A binder for this KTSC domain-containing protein from Xanthomonadaceae faces a chemically mixed site: hydrophobic side chains on short strands lie among basic residues and acidic loops. Covering that surface means displacing water from both greasy and charged groups.

Target sequence: MDLPPFKTYSDRSGHSGVRAYALVPGAILLRFADDRAIYLYDDVEPGAQHVTAMRRHAEAGSGLATYINQHVRDRYRAKLGGD

Starting design, a 90-residue helical minibinder: SLPERVAYILIKIYLFMAALAAKLKAGRALTKAQKKMAKKLTKKWKKLAKKYGKNKKIQNALKLAKSGMQKVKKALKEVKEGKIKLNNNN

Structure prediction before any mutation:
Amino acid sequence: MDLPPFKTYSDRSGHSGVRAYALVPGAILLRFADDRAIYLYDDVEPGAQHVTAMRRHAEAGSGLATYINQHVRDRYRAKLGGD
Amino acid sequence: SLPERVAYILIKIYLFMAALAAKLKAGRALTKAQKKMAKKLTKKWKKLAKKYGKNKKIQNALKLAKSGMQKVKKALKEVKEGKIKLNNNN
């Protein structure tokens, strides 16, 4: 019925940072600050290598927004809601 | 909102189907329950596509979920063709 529960992500920098994440096998869902949409990242976009790294940063509670800005940018599989 | 709730259902369908495809690619058979759920979710996708197919807020989620269903179809075809060998069949 519902998406996996989102966990709050530590927000160090401000309005463009990651607000919350949900871990699923082979993918990660993100919510960003000041954005109501949910972003899906998976093995198709941006690819399994990046998803693995993003999941590690999310669980560590640091470096996720930086990783996205440096390596992923706007390469999400799907954006849901937020229009 | 209603479009967001529908999109969340479609994401869940995608993720379920993608996991089944990955299981098949790893050489593991789908269980009877998984096959039944996949059929149920395919019917649900068809109903949502009929009802919301022209809703711009939902169209991307419909396409995403369809792509998951296509992943399962492709993996099953590869099993049938012998390109993927199953090591147990549940």

All structures and outcomes here are computed predictions, with no measured affinities behind them. The binder meets the target mainly through helices 1 and 3, and each variant is built on, and compared with, the best design so far.

## Variant 1: position 14

Binder Y14, on helix 1, lies against target L40 and hydrogen-bonds to D42. Carrying Y to E at position 14, the design is predicted to bind more weakly, so we stay with the start. No reliable pose emerges. Presumably glutamate gives up the ring's packing and brings negative charge toward target D42.

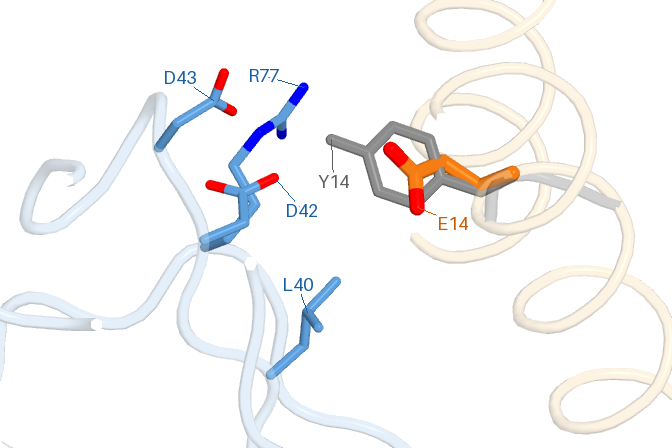
Y to E at position 14, overlaid on the earlier pose, with the old side chain gray, the new one orange, and target L40, D42, D43 and R77 blue. Only one of the repeated predictions is pictured each time, with dashes for its possible hydrogen bonds; the text follows the consensus of the predictions, so the two can differ.

## Variant 2: position 71

On helix 3, binder K71 forms a salt bridge with target D43. Once K to R at position 71 is introduced, predicted binding tightens, and this becomes the best design so far. Arginine keeps the bridge, while binder L64 gains target A78 and L80 and binder E4 leaves target G81. The broad guanidinium group may suit this acidic loop better than lysine's amine.

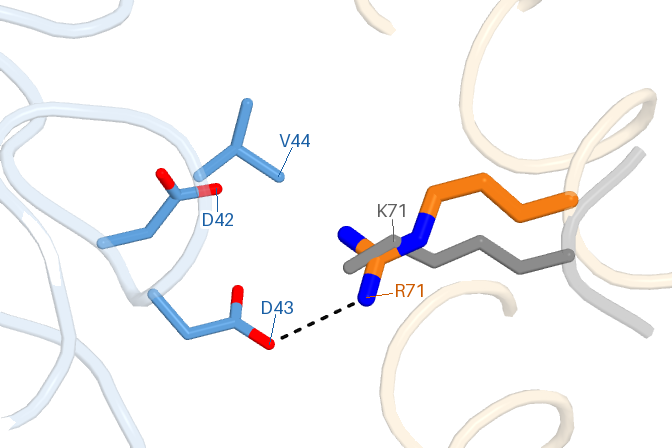
K to R at position 71, with target D42, D43 and V44.

## Variant 3: position 15

L to I at position 15 reshapes a helix 1 residue touching target L3 and V24. This one is expected to bind about the same, so leucine stays. Isoleucine retains only target V24, suggesting that the L3 contact matters little here.

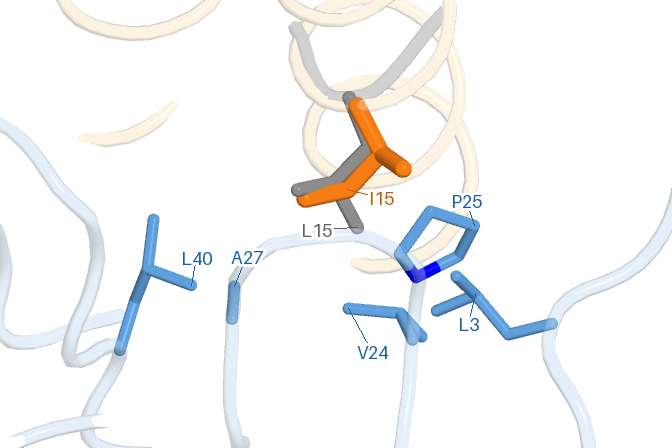
L to I at position 15, with target L3, V24, P25, A27 and L40.

## Variant 4: positions 12 and 61

Here K to W at position 12 accompanies A to Y at position 61. Binder K12 rests on target M1 and L3, while A61, on helix 3, grazes target L80. The variant is modelled to associate as readily as the best design so far, and neither mutation is kept.

Binder W12 contacts target M1 and D2, hydrogen-bonding to the latter's backbone, and binder Y61 both packs against target K79 and bonds to its backbone. Binder Y8 gains target L80, but binder L64 loses target L40, A78 and L80, so gains and losses may cancel.

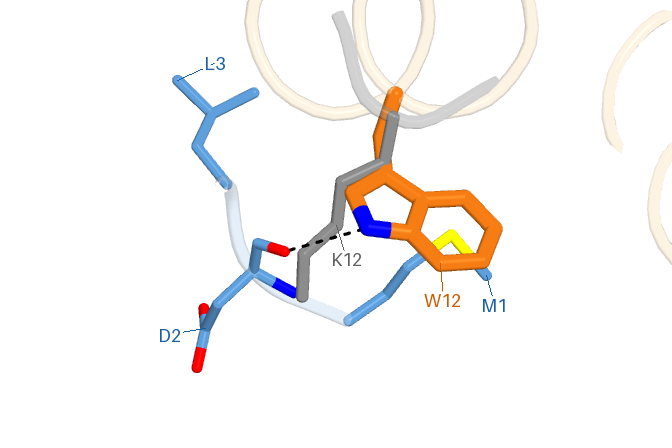
K to W at position 12, with target M1, D2 and L3.

## Variant 5: position 57

K57, in a binder loop, only brushes target G81 and G82. K to R at position 57 is computed to be affinity-neutral and is left behind. Arginine does make a salt bridge to target D83, but a pair at the probably mobile chain end may be worth little.

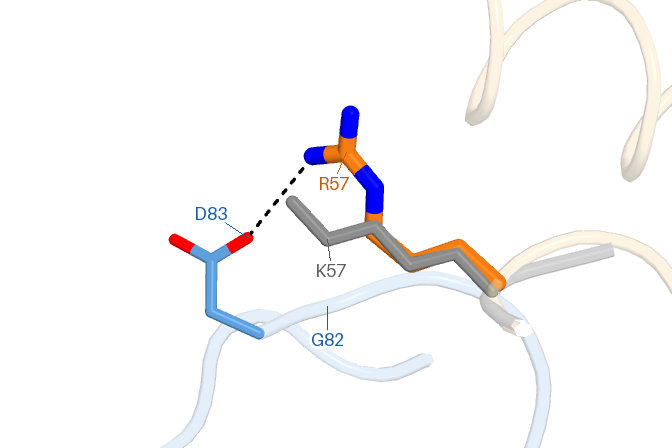
K to R at position 57, with target G82 and D83.

## Variant 6: position 67

Binder S67, on helix 3, hydrogen-bonds to target R77. With S to Y at position 67, we get a weaker predicted binder, and serine stays. Tyrosine trades that bond for packing on target V44, and the pose shifts: binder L64 loses target A78 and L80, while binder Y8 picks up L80. The ring seems too large for the original arrangement.

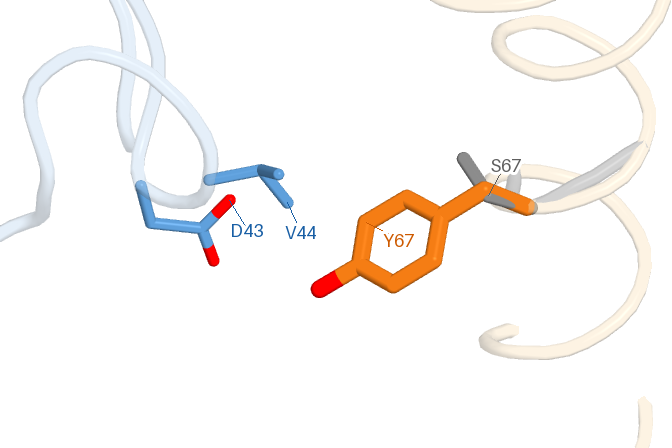
S to Y at position 67, with the old binder overlaid on the new pose beside target D43 and V44.

## Variant 7: position 11

Binder I11, on helix 1, sits against target L29 and L80. Once I to E at position 11 goes in, predicted binding becomes far weaker, and the mutation is dropped. There is no trustworthy pose to inspect, but burying a carboxylate between leucines would likely carry a steep desolvation cost.

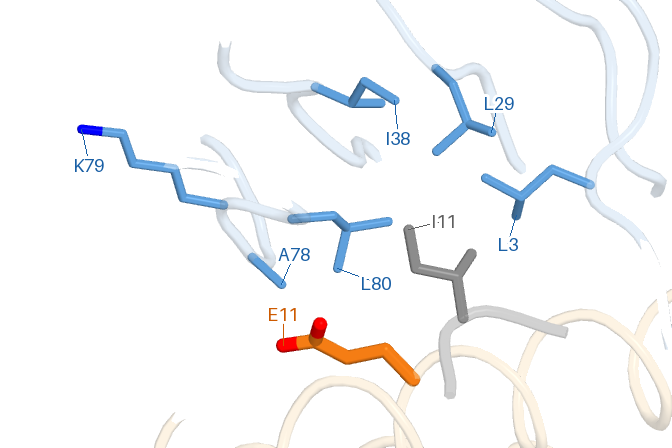
I to E at position 11, with target residues including L3, L29, I38 and L80.

## Variant 8: position 7

A to I at position 7 enlarges a helix 1 residue that has no consistent target contact. The upshot is far better predicted binding, and a new best design so far. Isoleucine reaches target L80, and binder E4 gains a salt bridge with target R31. The larger side chain probably fills unused space, extending the hydrophobic contact one turn from binder I11.

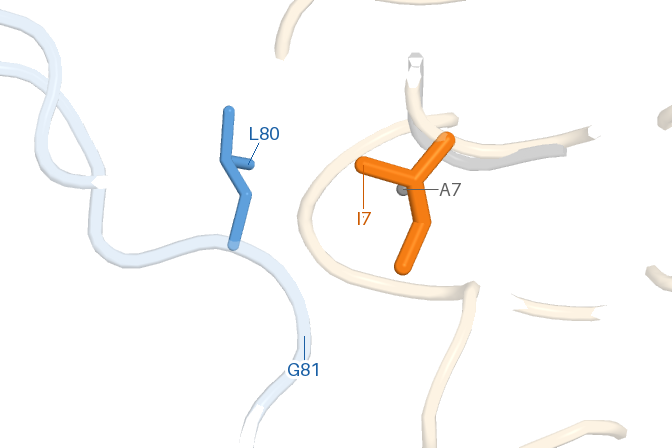
A to I at position 7, with target L80 and G81.

## Variant 9: position 61

Binder A61 makes only glancing contact with target L80. A to I at position 61 is computed to be strongly affinity-reducing, so alanine stays. Isoleucine merely brushes target K79. Binder F16 gains target M1, but binder E4, I11 and N60 lose their respective contacts with target R31, L29 and the K79 backbone. Since tyrosine was tolerated here in a double mutant, branching near the backbone may matter more than size.

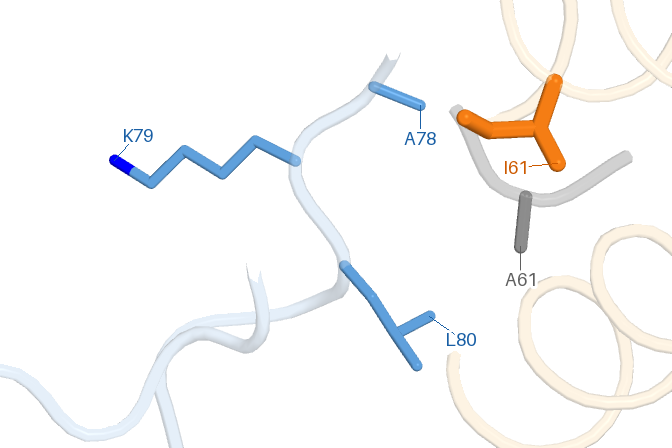
A to I at position 61, with target A78, K79 and L80.

## Variant 10: position 60

Binder N60, on helix 3, hydrogen-bonds to the backbone of target K79. With N to E at position 60, the partners are predicted to associate about as readily as before, and asparagine is retained. Glutamate only skims target K79 and L80, suggesting that the lost bond contributes little.

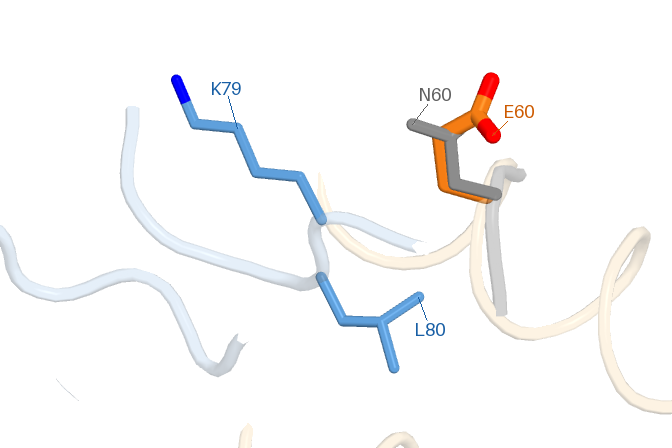
N to E at position 60, with target K79 and L80.

## Variant 11: positions 7 and 11

Binder I7 touches target L80, and binder I11 touches target L3, L29 and L80. Carrying I to G at position 7 and I to Y at position 11, the binder is expected to be far weaker, so both isoleucines stay.

Glycine hardly reaches target L80. Tyrosine contacts target L29, L40, A78 and L80 and hydrogen-bonds to the K79 and L80 backbone. Meanwhile, the binder loses its E4 salt bridge, its N60 hydrogen bond and L64's contact with target A78. Glycine may cost packing and helix stability, or tyrosine may crowd the interface; this pair cannot tell us which.

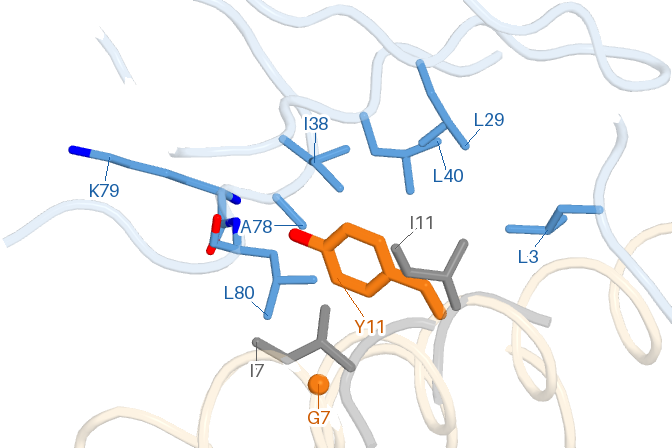
I to G at position 7 and I to Y at position 11, with target residues including L29, L40, K79 and L80.

## Variant 12: positions 8 and 12

On helix 1, binder Y8 lies against target L3 and I38 and hydrogen-bonds to R31. Binder K12 touches target M1 and D2, forming a salt bridge with the latter. Once Y to K at position 8 and K to A at position 12 are introduced, modelled binding tightens, and both are carried forward.

Binder K8 keeps the packing on target L3 and I38, and binder A12 settles against target M1 and L3. Polar bonds are lost and the new lysine sits near positively charged target R31, so the contacts do not explain the gain. Neither mutation can be credited alone.

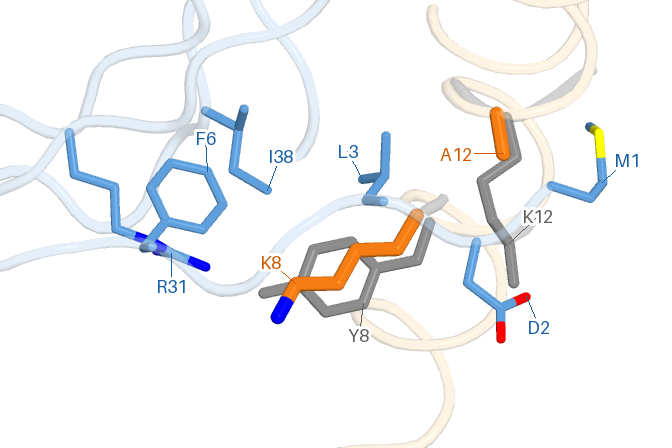
Y to K at position 8 and K to A at position 12, with target M1, D2, L3, F6, R31 and I38.

## Variant 13: position 15

L to Y at position 15 replaces the binder leucine resting on target V24. Here the prediction is much worse binding, and leucine stays. Tyrosine still touches target V24, and binder Y14 gains a hydrogen bond to target R77, but binder L64 loses target R77 and A78. Given that isoleucine was tolerated, the longer ring may be disturbing the fit.

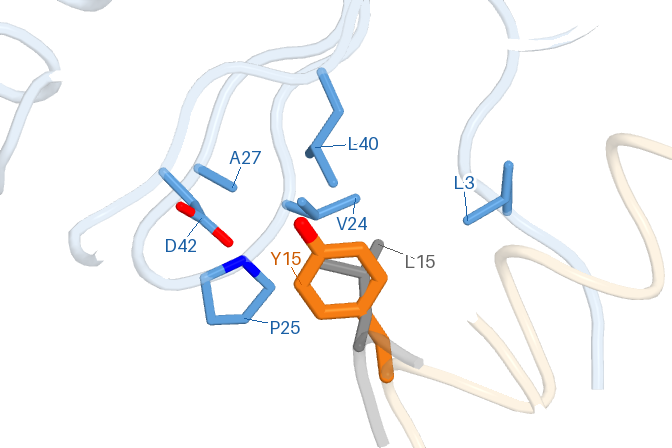
L to Y at position 15, with target residues including L3, V24 and L40.

## Variant 14: position 61

A to I at position 61 now goes into the binder carrying K8 and A12, where alanine still just grazes target L80. The variant is predicted to associate far less readily and is set aside. Isoleucine now packs against target L80, and binder Y14 adds packing on target D42. Those gains do not explain the result, though strain from the branched side chain remains plausible.

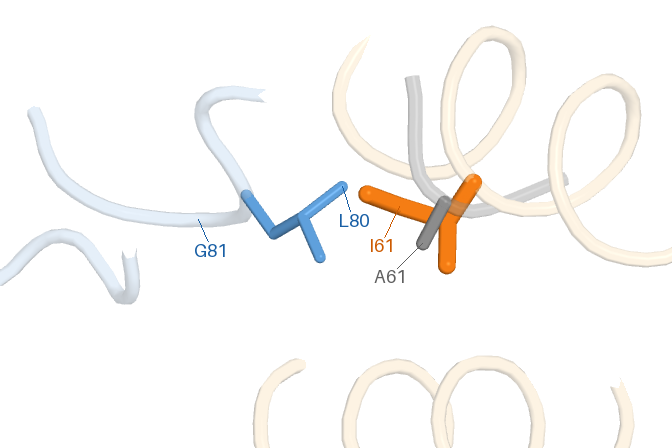
A to I at position 61, with target L80 and G81.

## Variant 15: position 41

Binder L41 reaches from helix 2 to target M1. L to Q at position 41 comes out as affinity-neutral in the prediction and is not kept. Glutamine makes no lasting target contact, so this interaction looks peripheral.

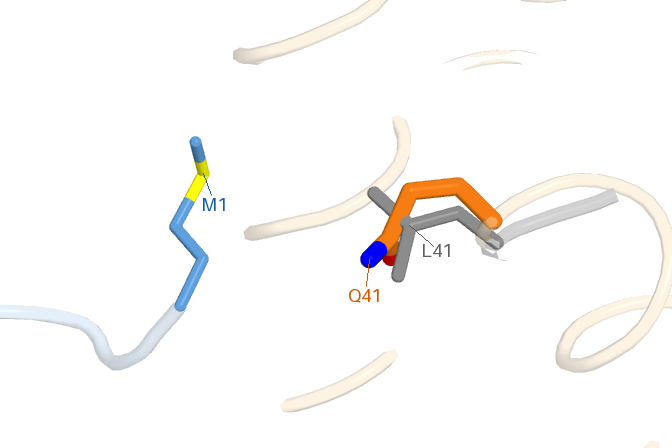
L to Q at position 41, with target M1.

## Variant 16: positions 15 and 64

Binder L15 touches target V24, while L64, on helix 3, nestles among target L40, R77, A78 and L80. Carrying L to T at position 15 and L to E at position 64, the binder is predicted to be weaker, and both leucines stay.

Threonine contacts target P4 and V24. Glutamate forms a salt bridge with target R77 but loses L80 and approaches negatively charged D42. Among other shifts, binder E4 switches from target R31 to R36, and binder K8 leaves target I38. Repulsion and reduced hydrophobic burial could both contribute, but the mutations' effects cannot be separated.

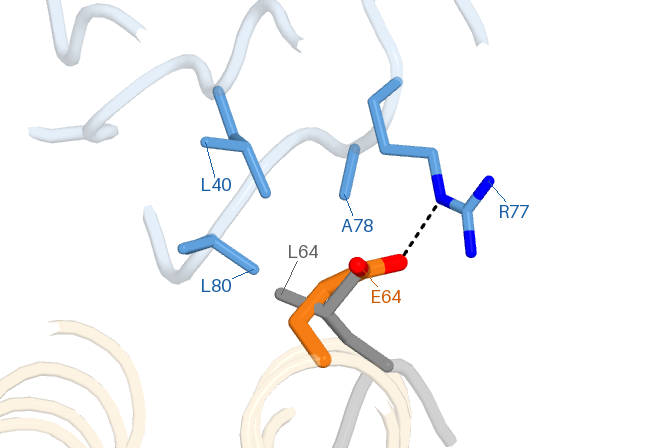
L to E at position 64, with target L40, R77, A78 and L80.

## Variant 17: position 41

Binder L41 again starts against target M1. Once L to F at position 41 is introduced, predicted binding is neither tighter nor weaker, so leucine remains. Phenylalanine keeps the same contact, consistent with a tolerant edge position.

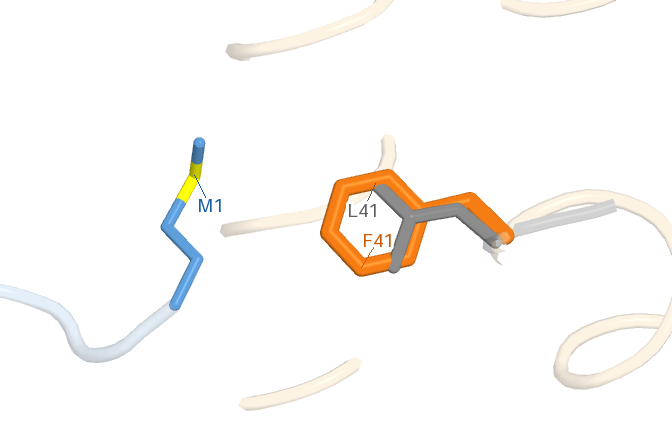
L to F at position 41, with target M1.

## What this target wants

The best design overall: SLPERVIKILIAIYLFMAALAAKLKAGRALTKAQKKMAKKLTKKWKKLAKKYGKNKKIQNALKLAKSGMQRVKKALKEVKEGKIKLNNNN

It carries A to I at position 7, Y to K at position 8, K to A at position 12 and K to R at position 71. Its interface is modelled with confidence, and it is predicted to bind far better than the start.

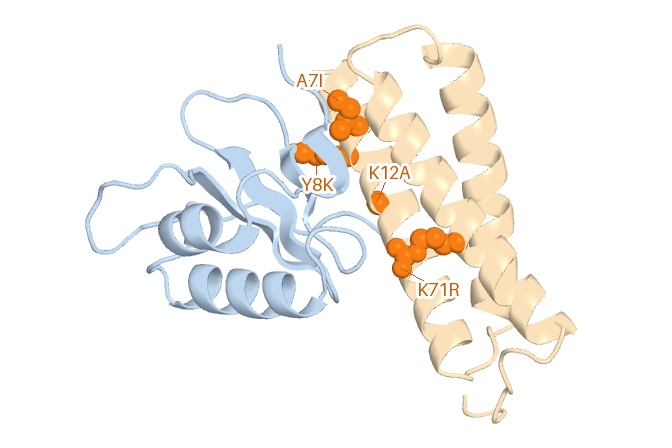
The final complex, with the target pale blue, the binder pale orange and side chains that differ from the start as orange spheres.

The predictions favor an aliphatic face on binder helix 1: I7 against target L80, I11 among target L3, L29, I38 and L80, and leucine or isoleucine at position 15 against target V24. Binder Y14 bridges the two chemistries, with its ring on target L40 and its hydroxyl available to D42. Binder K8 and A12 are favored as a pair.

On helix 3, they favor alanine at position 61, a small polar serine at 67 for target R77, and arginine at 71, which finally pairs with both target D42 and D43. Hydrophobic L64 also appears useful, although it is never changed alone. Binder positions 41, 57 and 60 are indifferent to the substitutions tried.

They disfavor glutamate at binder positions 11 and 14, tyrosine at 15 and 67, and isoleucine at 61. An added hydrogen bond or salt bridge does not by itself promise tighter predicted binding, so check what the rest of the interface gives up to make it.